Scientist: The target is small ribosomal subunit protein bS6 from the Patescibacteria group: MSIYEFALVLREEAGKSEAELKKIAAEIVSKVKGKITSINSLGLKQLSYPVKKALKGWVLFMEIEAEGSEMKSLDRNLKINDQVLRNLIIKKE

The starting nanobody is: QVQLQESGGGLVQSGGSLRLSCAASRNDAFIIRMGWYRQAPGNQRELVASIGYFGSTNYVDSVKGRFTISRDIAENTVYLQMNSLNPEDTAVYYCKGLELKGITLETYWGKGTQVTVSS

Predicted starting complex, target first:
């Protein structure tokens, strides 16, 4: 188990509340047997360029515990998820 | 753009202490990680300490127990308390900030502040 910082950008349509958006994040992380230890919602943000035809997205920034071996699977799962516009996974040193 | 400004460097005797500060020019930037790096003459710039948005810290082994990193999230400011300084700590200390801007990461560096530890 290692600690990762993880930014997630979701479609505007993915949810109507922070609680719904955080549930989506929790389900994504649980599919790789991870755990969210801290999470902050940054709100609906303008994107600097269109991503999958979206101009805005919900930005979530979190700290997760997960196995290093699961990070490729997490990254892959996020890239094929229609609700996810972008992701960024940062391993803490 | 974010600009980082260091302060608190100077000349100190061995065994002494200094407190470095680094403030970002905007407190509304979402800076997910701030840290201190140092570069002595003839060496590569190396990590000294970093601190994340949620408070997790990382230190190079040579400073553990002597240096403490902290940050003020509201002011986008990072601090490095340096105790029990020795001449090997002599270097230019640089502040680094990592901003999450939309969906991209942007890295900022300060100009650096000299720390000189005399015997």
């Amino acid at each position: 188990m290692s600690i990762y910082e993880f930014a997630l950008v979701l479609r505007e349509e993915a949810g109507k509340s922070e609680a719904e958006l955080k549930k989506i994040a929790a389900e994504i992380v649980s599919k790789v047997k991870g755990k969210i230890t801290s999470i902050n919602s940054l709100g609906l943000k303008q994107l600097s360029y269109p991503v999958k035809k979206a101009l805005k997205g919900w930005v979530l920034f979190m700290e997760i515990e997960a196995e290093g071996s699961e990070m490729k699977s997490l990254d892959r799962n996020l890239k094929i998820n229609d609700q996810v516009l972008r992701n960024l996974i940062i391993k803490k040193e | 753009q974010v600009q980082l400004q260091e302060s608190g460097g100077g000349l100190v005797q061995s065994g002494g202490s200094l407190r470095l500060s680094c403030a970002a020019s905007r407190n509304d930037a979402f800076i997910i990680r701030m840290g201190w790096y140092r570069q002595a003459p003839g060496n590569q710039r190396e990590l000294v300490a970093s601190i994340g948005y949620f408070g997790s810290t990382n230190y190079v082994d040579s400073v553990k127990g002597r240096f403490t990193i902290s940050r003020d999230i509201a002011e986008n400011t990072v601090y490095l308390q340096m105790n029990s300084l020795n001449p090997e700590d002599t270097a230019v200390y640089y502040c680094k900030g990592l901003e999450l801007k939309g969906i991209t990461l942007e890295t900022y560096w300060g100009k650096g502040t000299q720390v000189t530890v005399s015997s």

Where do they meet?

Colleague: Mainly on the target's strands and neighboring loops. Numbering each chain sequentially, nanobody Phe54 lies against target residues 38–40 and 61–63, nanobody Arg33 pairs with target Glu5, and CDR3 reaches target Arg86, Leu88 and Ile90. All structures and outcomes here come from computation, not laboratory measurement.

Scientist: What does serine in place of Gly52, in the nanobody's CDR2, do?

Colleague: The glycine only grazes target Glu5. Computed binding is essentially unchanged, and the parent sequence stays. Serine brushes target Glu5 and Glu63, apparently fitting without adding much.

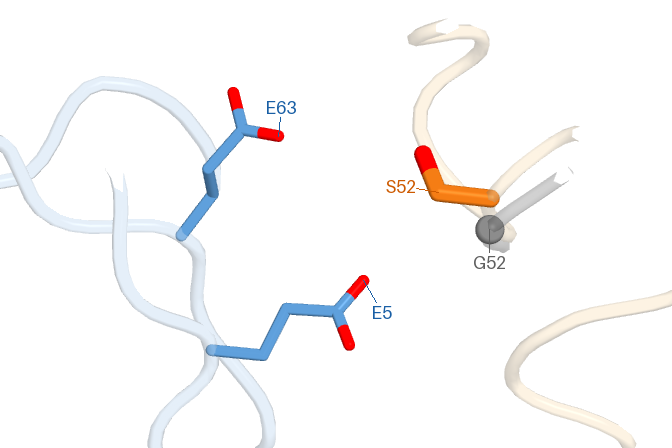
Serine in place of Gly52 near target Glu5 and Glu63, with old side chains gray, new ones orange and target residues blue. Only one of the repeated predictions is pictured each time, with dashes for its possible hydrogen bonds; the description keeps to bonds found in a majority of the models.

Scientist: How about isoleucine in place of both Phe30 and Tyr53, tryptophan in place of Phe54 and threonine in place of Ser56?

Colleague: On the target, Phe30 contacts Leu42 and Phe61, Tyr53 contacts Asn40, Phe54 covers its broad patch, and Ser56 skims Glu63 and Lys92. The variant underperforms badly in silico and is dropped. No reliable binding arrangement emerges; replacing three aromatic residues together may disturb too much packing.

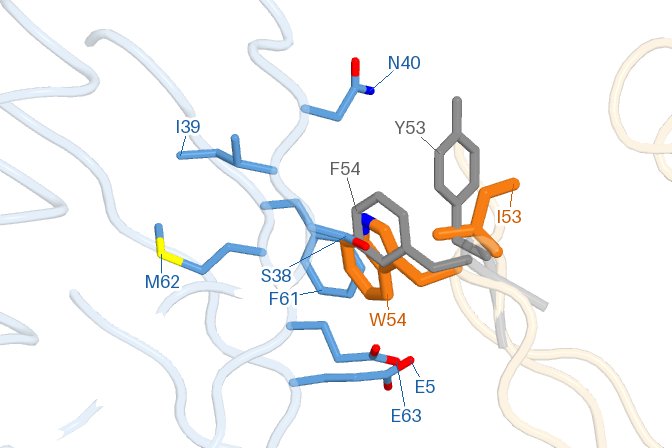
Tryptophan in place of Phe54 and isoleucine in place of Tyr53, overlaid on the earlier pose near target Asn40 and Phe61.

Scientist: And just histidine in place of Phe54?

Colleague: Phenylalanine touches target Ser38, Ile39, Asn40, Phe61, Met62 and Glu63. The mutation is predicted to be harmful and is left out. Histidine loses Met62 and Glu63, although nanobody Tyr37 gains a hydrogen bond to target Glu93. The smaller, more polar ring probably covers the patch less well.

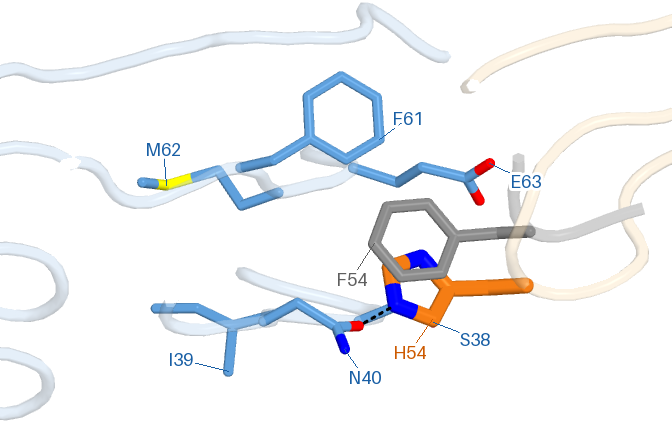
Histidine in place of Phe54, beside target residues 38–40 and 61–63.

Scientist: What about valine in place of Ile32, in CDR1?

Colleague: Isoleucine rests on target Phe61. Computed binding goes up, so valine enters the parent sequence. It keeps Phe61 and adds target Ile90, perhaps because a shorter side chain lets the loop settle closer.

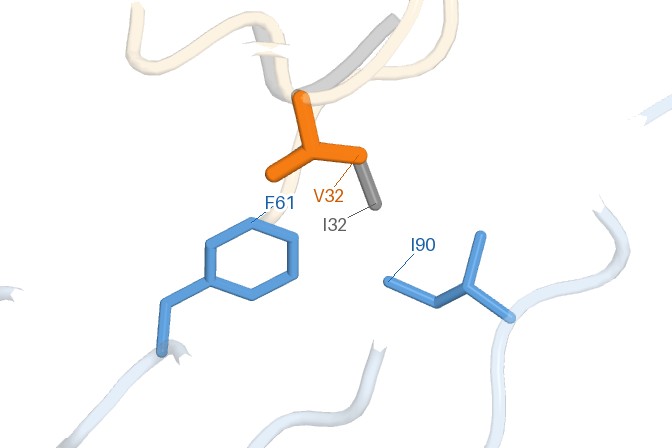
Valine in place of Ile32, with target Phe61 and Ile90.

Scientist: In CDR3, how does leucine in place of Ile103 fare?

Colleague: Isoleucine contacts target Val9 and Tyr49, and its backbone hydrogen-bonds to target Arg86. This is a predicted loss, so isoleucine stays. Leucine keeps Val9 and the bond but trades Tyr49 for Leu47 and Arg86 packing, while nanobody Leu100 leaves target Ala7. Different branching may shift the loop in this background.

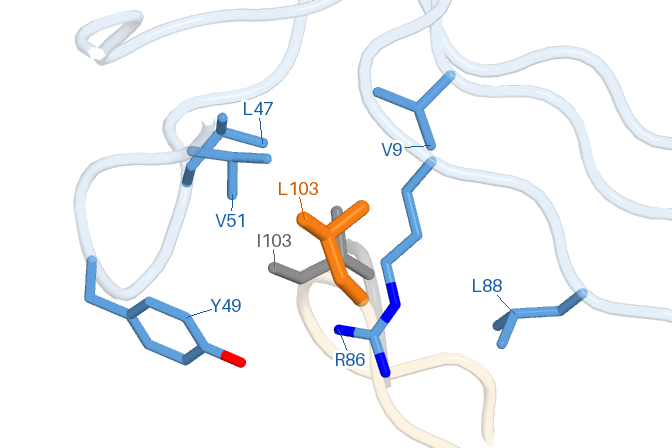
Leucine in place of Ile103, near target Val9, Leu47, Tyr49 and Arg86.

Scientist: Suppose we combine arginine in place of Ser56, valine in place of Gly102 and glycine in place of Thr104?

Colleague: Ser56 now hydrogen-bonds to target Glu63. Gly102 lightly touches target Val9 and Val59, and Thr104 grazes target Leu88. The combination is computed to be favorable, and all three carry forward. Arginine forms a salt bridge with Glu63 and lies against target Ile3 and Lys92, despite the lysine's like charge. Valine contacts target Lys45, Leu47 and Val59, though nanobody Ile103 loses Val9. Either the charge pair or the added packing could contribute.

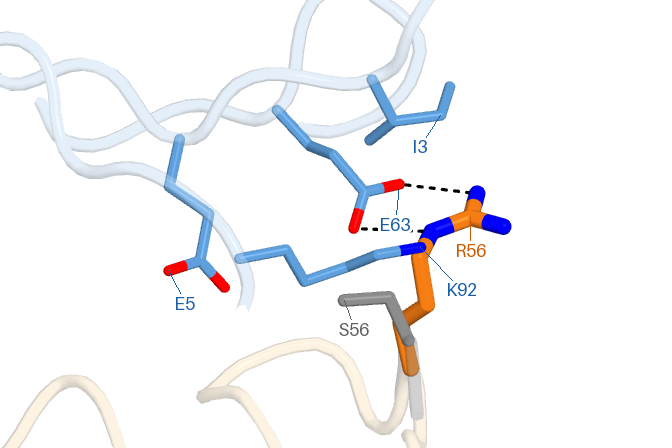
Arginine in place of Ser56, with target Ile3, Glu5, Glu63 and Lys92.

Scientist: What happens with phenylalanine in place of both Val32 and Ile103, lysine in place of Arg56 and tyrosine in place of Asn58?

Colleague: Val32 touches target Phe61, Ile103 holds target Tyr49 and Arg86, Arg56 bridges to target Glu63, and Asn58 hydrogen-bonds to the backbone of target Glu93. Computed binding goes down, and none is kept. Phe32 adds contacts, but the position 56 salt bridge and position 103 backbone bond vanish. Nanobody residues 37, 58 and 96 also release Glu93. These polar losses plausibly outweigh the extra packing.

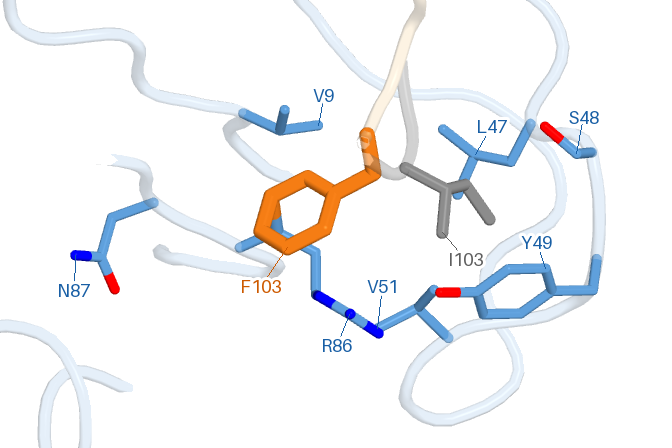
Phenylalanine in place of Ile103, near target Tyr49 and Arg86.

Scientist: And lysine in place of Arg56 alone?

Colleague: Besides its salt bridge, arginine lies along target Ile3, Glu63 and Lys92. Lysine underperforms in silico, so arginine remains. The bridge survives but the packing disappears, suggesting that arginine's broad, flat tip matters beyond its charge.

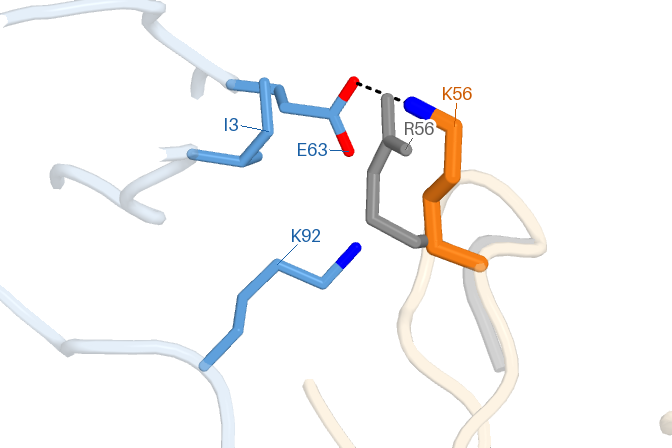
Lysine in place of Arg56, with target Ile3, Glu63 and Lys92.

Scientist: What does proline in place of Gly52 do?

Colleague: Glycine still has only a faint contact with target Glu5. The predicted loss is large, and glycine stays. Proline and the backbone of nanobody Phe54 engage target Lys92, but nanobody Arg56 loses its packing against target Ile3 and Glu63, and nanobody Tyr37 releases target Glu93. Since serine is tolerated, proline's constrained backbone probably distorts CDR2.

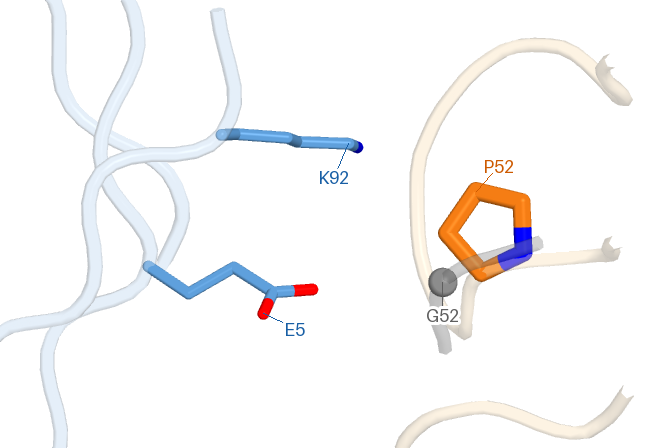
Proline in place of Gly52, with target Glu5 and Lys92.

Scientist: Consider leucine in place of both Phe30 and Ile103, phenylalanine in place of Ile31 and threonine in place of Asn58.

Colleague: Phe30 contacts target Leu42 and Phe61, Ile103 holds target Tyr49 and Arg86, and Asn58 bonds to target Glu93. Ile31 has no lasting contact. This variant outperforms the parent sequence in silico and replaces it. Leu103 spans target Leu47, Tyr49, Val51 and Arg86, and nanobody Arg33 gains a salt bridge to Glu93. These may offset losses: Leu30 keeps only Leu42, Thr58 lets go, and nanobody Val102 leaves target Leu47 and Val59. Phe31 stays unengaged. Leucine at 103 is unfavorable alone in the earlier background, so its value may depend on context.

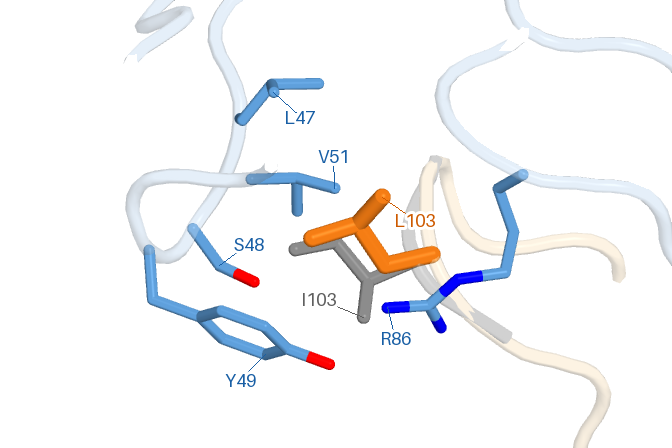
Leucine in place of Ile103, with target Leu47, Tyr49, Val51 and Arg86.

Scientist: How about phenylalanine in place of Leu103?

Colleague: Leucine has those four target partners and the backbone bond to Arg86. The mutation is computed to be unfavorable and is discarded. Phenylalanine keeps them all, but nanobody Leu98 loses target Ile90, so the bulkier ring may displace another part of CDR3.

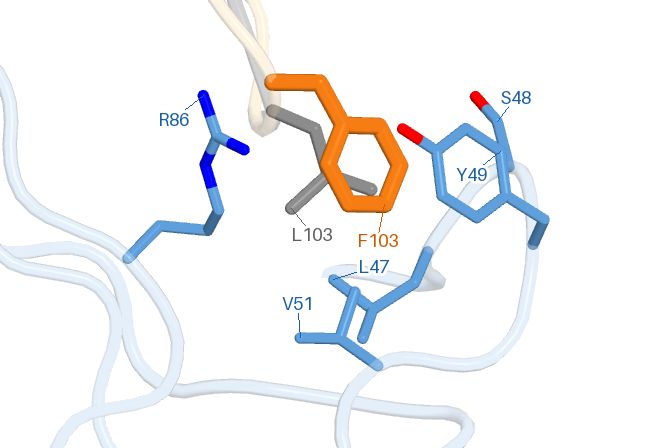
Phenylalanine in place of Leu103, with target Leu47, Tyr49, Val51 and Arg86.

Scientist: And methionine in place of both Phe54 and Gly104, with leucine in place of Val102?

Colleague: Phe54 covers its usual patch, Val102 touches target Lys45, and Gly104 skims target Leu88. Computed binding goes down sharply, leaving the parent sequence as it is. Met54 misses target Phe61 and Met62, and Leu102 moves to target Ser48. Nanobody Arg33 releases target Lys91 and Glu93, and nanobody Tyr53 loses its bond to target Asn40. Removing the ring is a plausible cause, though it isn't isolated here.

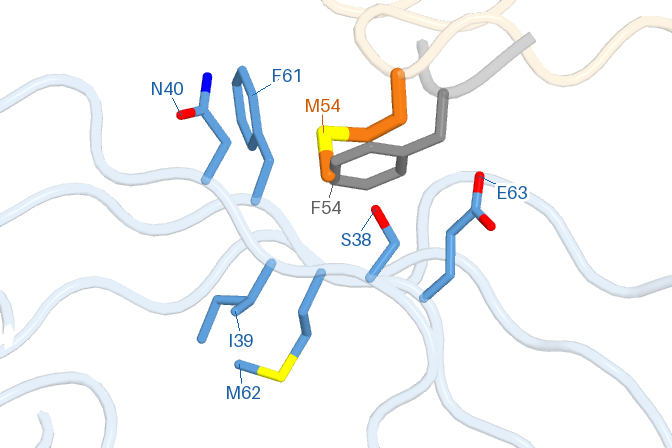
Methionine in place of Phe54, beside target residues 38–40 and 61–63.

Scientist: What about methionine in place of Val32?

Colleague: Valine sits against target Phe61. The mutation is predicted to be very harmful and isn't retained. Methionine also reaches target Glu5, Phe6, Ala7 and Ile90, yet neighboring nanobody Arg33 loses its hydrogen bond to target Lys91 and salt bridge to target Glu93. The longer side chain seems to gain packing at the expense of those bonds.

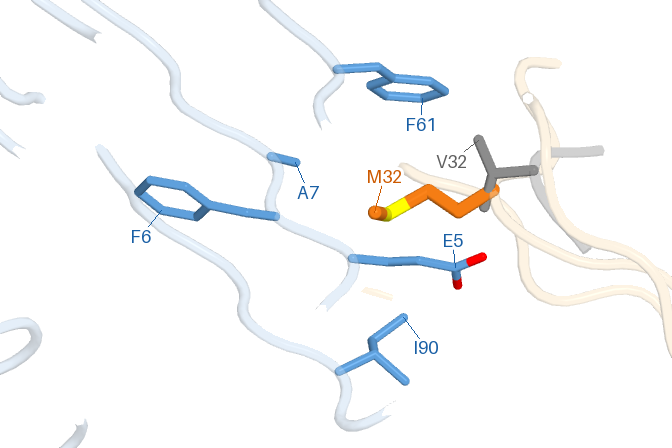
Methionine in place of Val32, with target Glu5, Phe6, Ala7, Phe61 and Ile90.

Scientist: What does glutamine in place of Gly104 do?

Colleague: Glycine scarcely reaches target Leu88. The result is a predicted gain, and glutamine joins the parent sequence. It too only grazes Leu88, so the contacts don't explain the improvement.

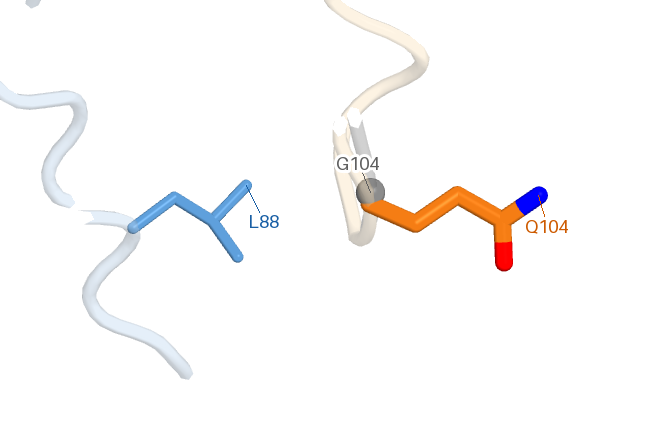
Glutamine in place of Gly104, near target Leu88.

Scientist: How about isoleucine in place of Leu30, phenylalanine in place of Leu98 and methionine in place of Leu103?

Colleague: On the target, these leucines contact Leu42, Ile90 and the patch around Tyr49, respectively. The variant heavily underperforms in silico and is set aside. Ile30 keeps Leu42, but Phe98 loses Ile90 and Met103 loses target Val51. Nanobody Arg33, Tyr53 and Leu105 also shed contacts, suggesting a widespread loosening that can't be assigned to one mutation.

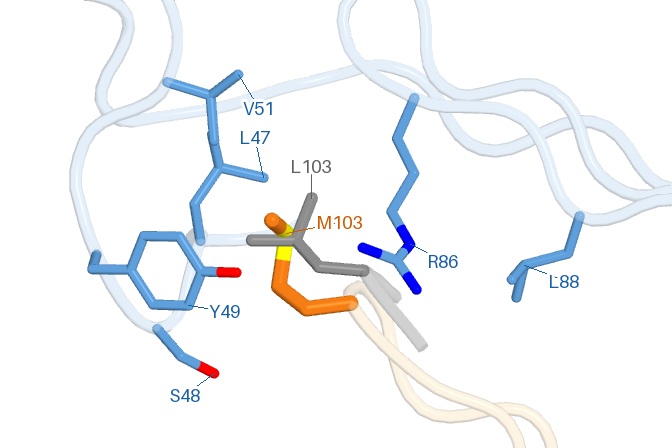
Methionine in place of Leu103, near target Leu47, Tyr49, Val51 and Arg86.

Scientist: And arginine in place of Tyr53?

Colleague: Tyrosine contacts target Asn40 and Phe61, hydrogen-bonds to Asn40, and makes a backbone hydrogen bond with target Glu5. Computed binding goes down, so tyrosine stays. Arginine keeps Phe61 and the Asn40 bond but loses the Asn40 packing and Glu5 bond. Nanobody Ser50 gains a bond to target Glu93, while nanobody Arg33 releases target Lys91. The rigid ring probably seats CDR2 better.

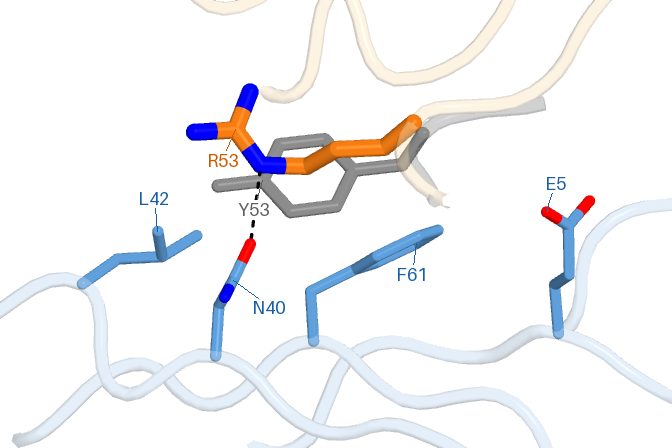
Arginine in place of Tyr53, with target Glu5, Asn40, Leu42 and Phe61.

Scientist: Which design comes out best overall?

Colleague: The one that adds Gln104 to Leu30, Phe31, Val32, Arg56, Thr58, Val102 and Leu103. Its interface is confidently modelled, and its computed binding is far above the start: QVQLQESGGGLVQSGGSLRLSCAASRNDALFVRMGWYRQAPGNQRELVASIGYFGRTTYVDSVKGRFTISRDIAENTVYLQMNSLNPEDTAVYYCKGLELKVLQLETYWGKGTQVTVSS

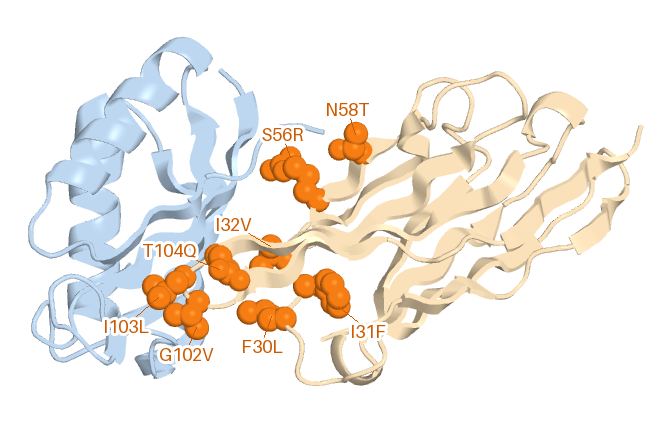
The final complex, target pale blue and nanobody pale orange, with side chains that differ from the start as orange spheres.

Scientist: So what does this target want from a binder?

Colleague: The predictions favor aromatic rings at nanobody positions 53 and 54, over target Asn40 and Phe61, with a compact valine at 32. They favor arginine at 56, pairing with target Glu63, and keeping Arg33 engaged with target Glu5, Lys91 and Glu93. In the best design, nanobody leucines supply much of the remaining packing: 98 and 105 on target Ile90, and 103 beside target Tyr49, with a backbone bond to Arg86. Glutamine is preferred to glycine at 104, for unclear reasons. The predictions argue against proline at 52, replacing the rings at 53 and 54, and extra bulk at 32 or 103, where added size tends to cost contacts elsewhere.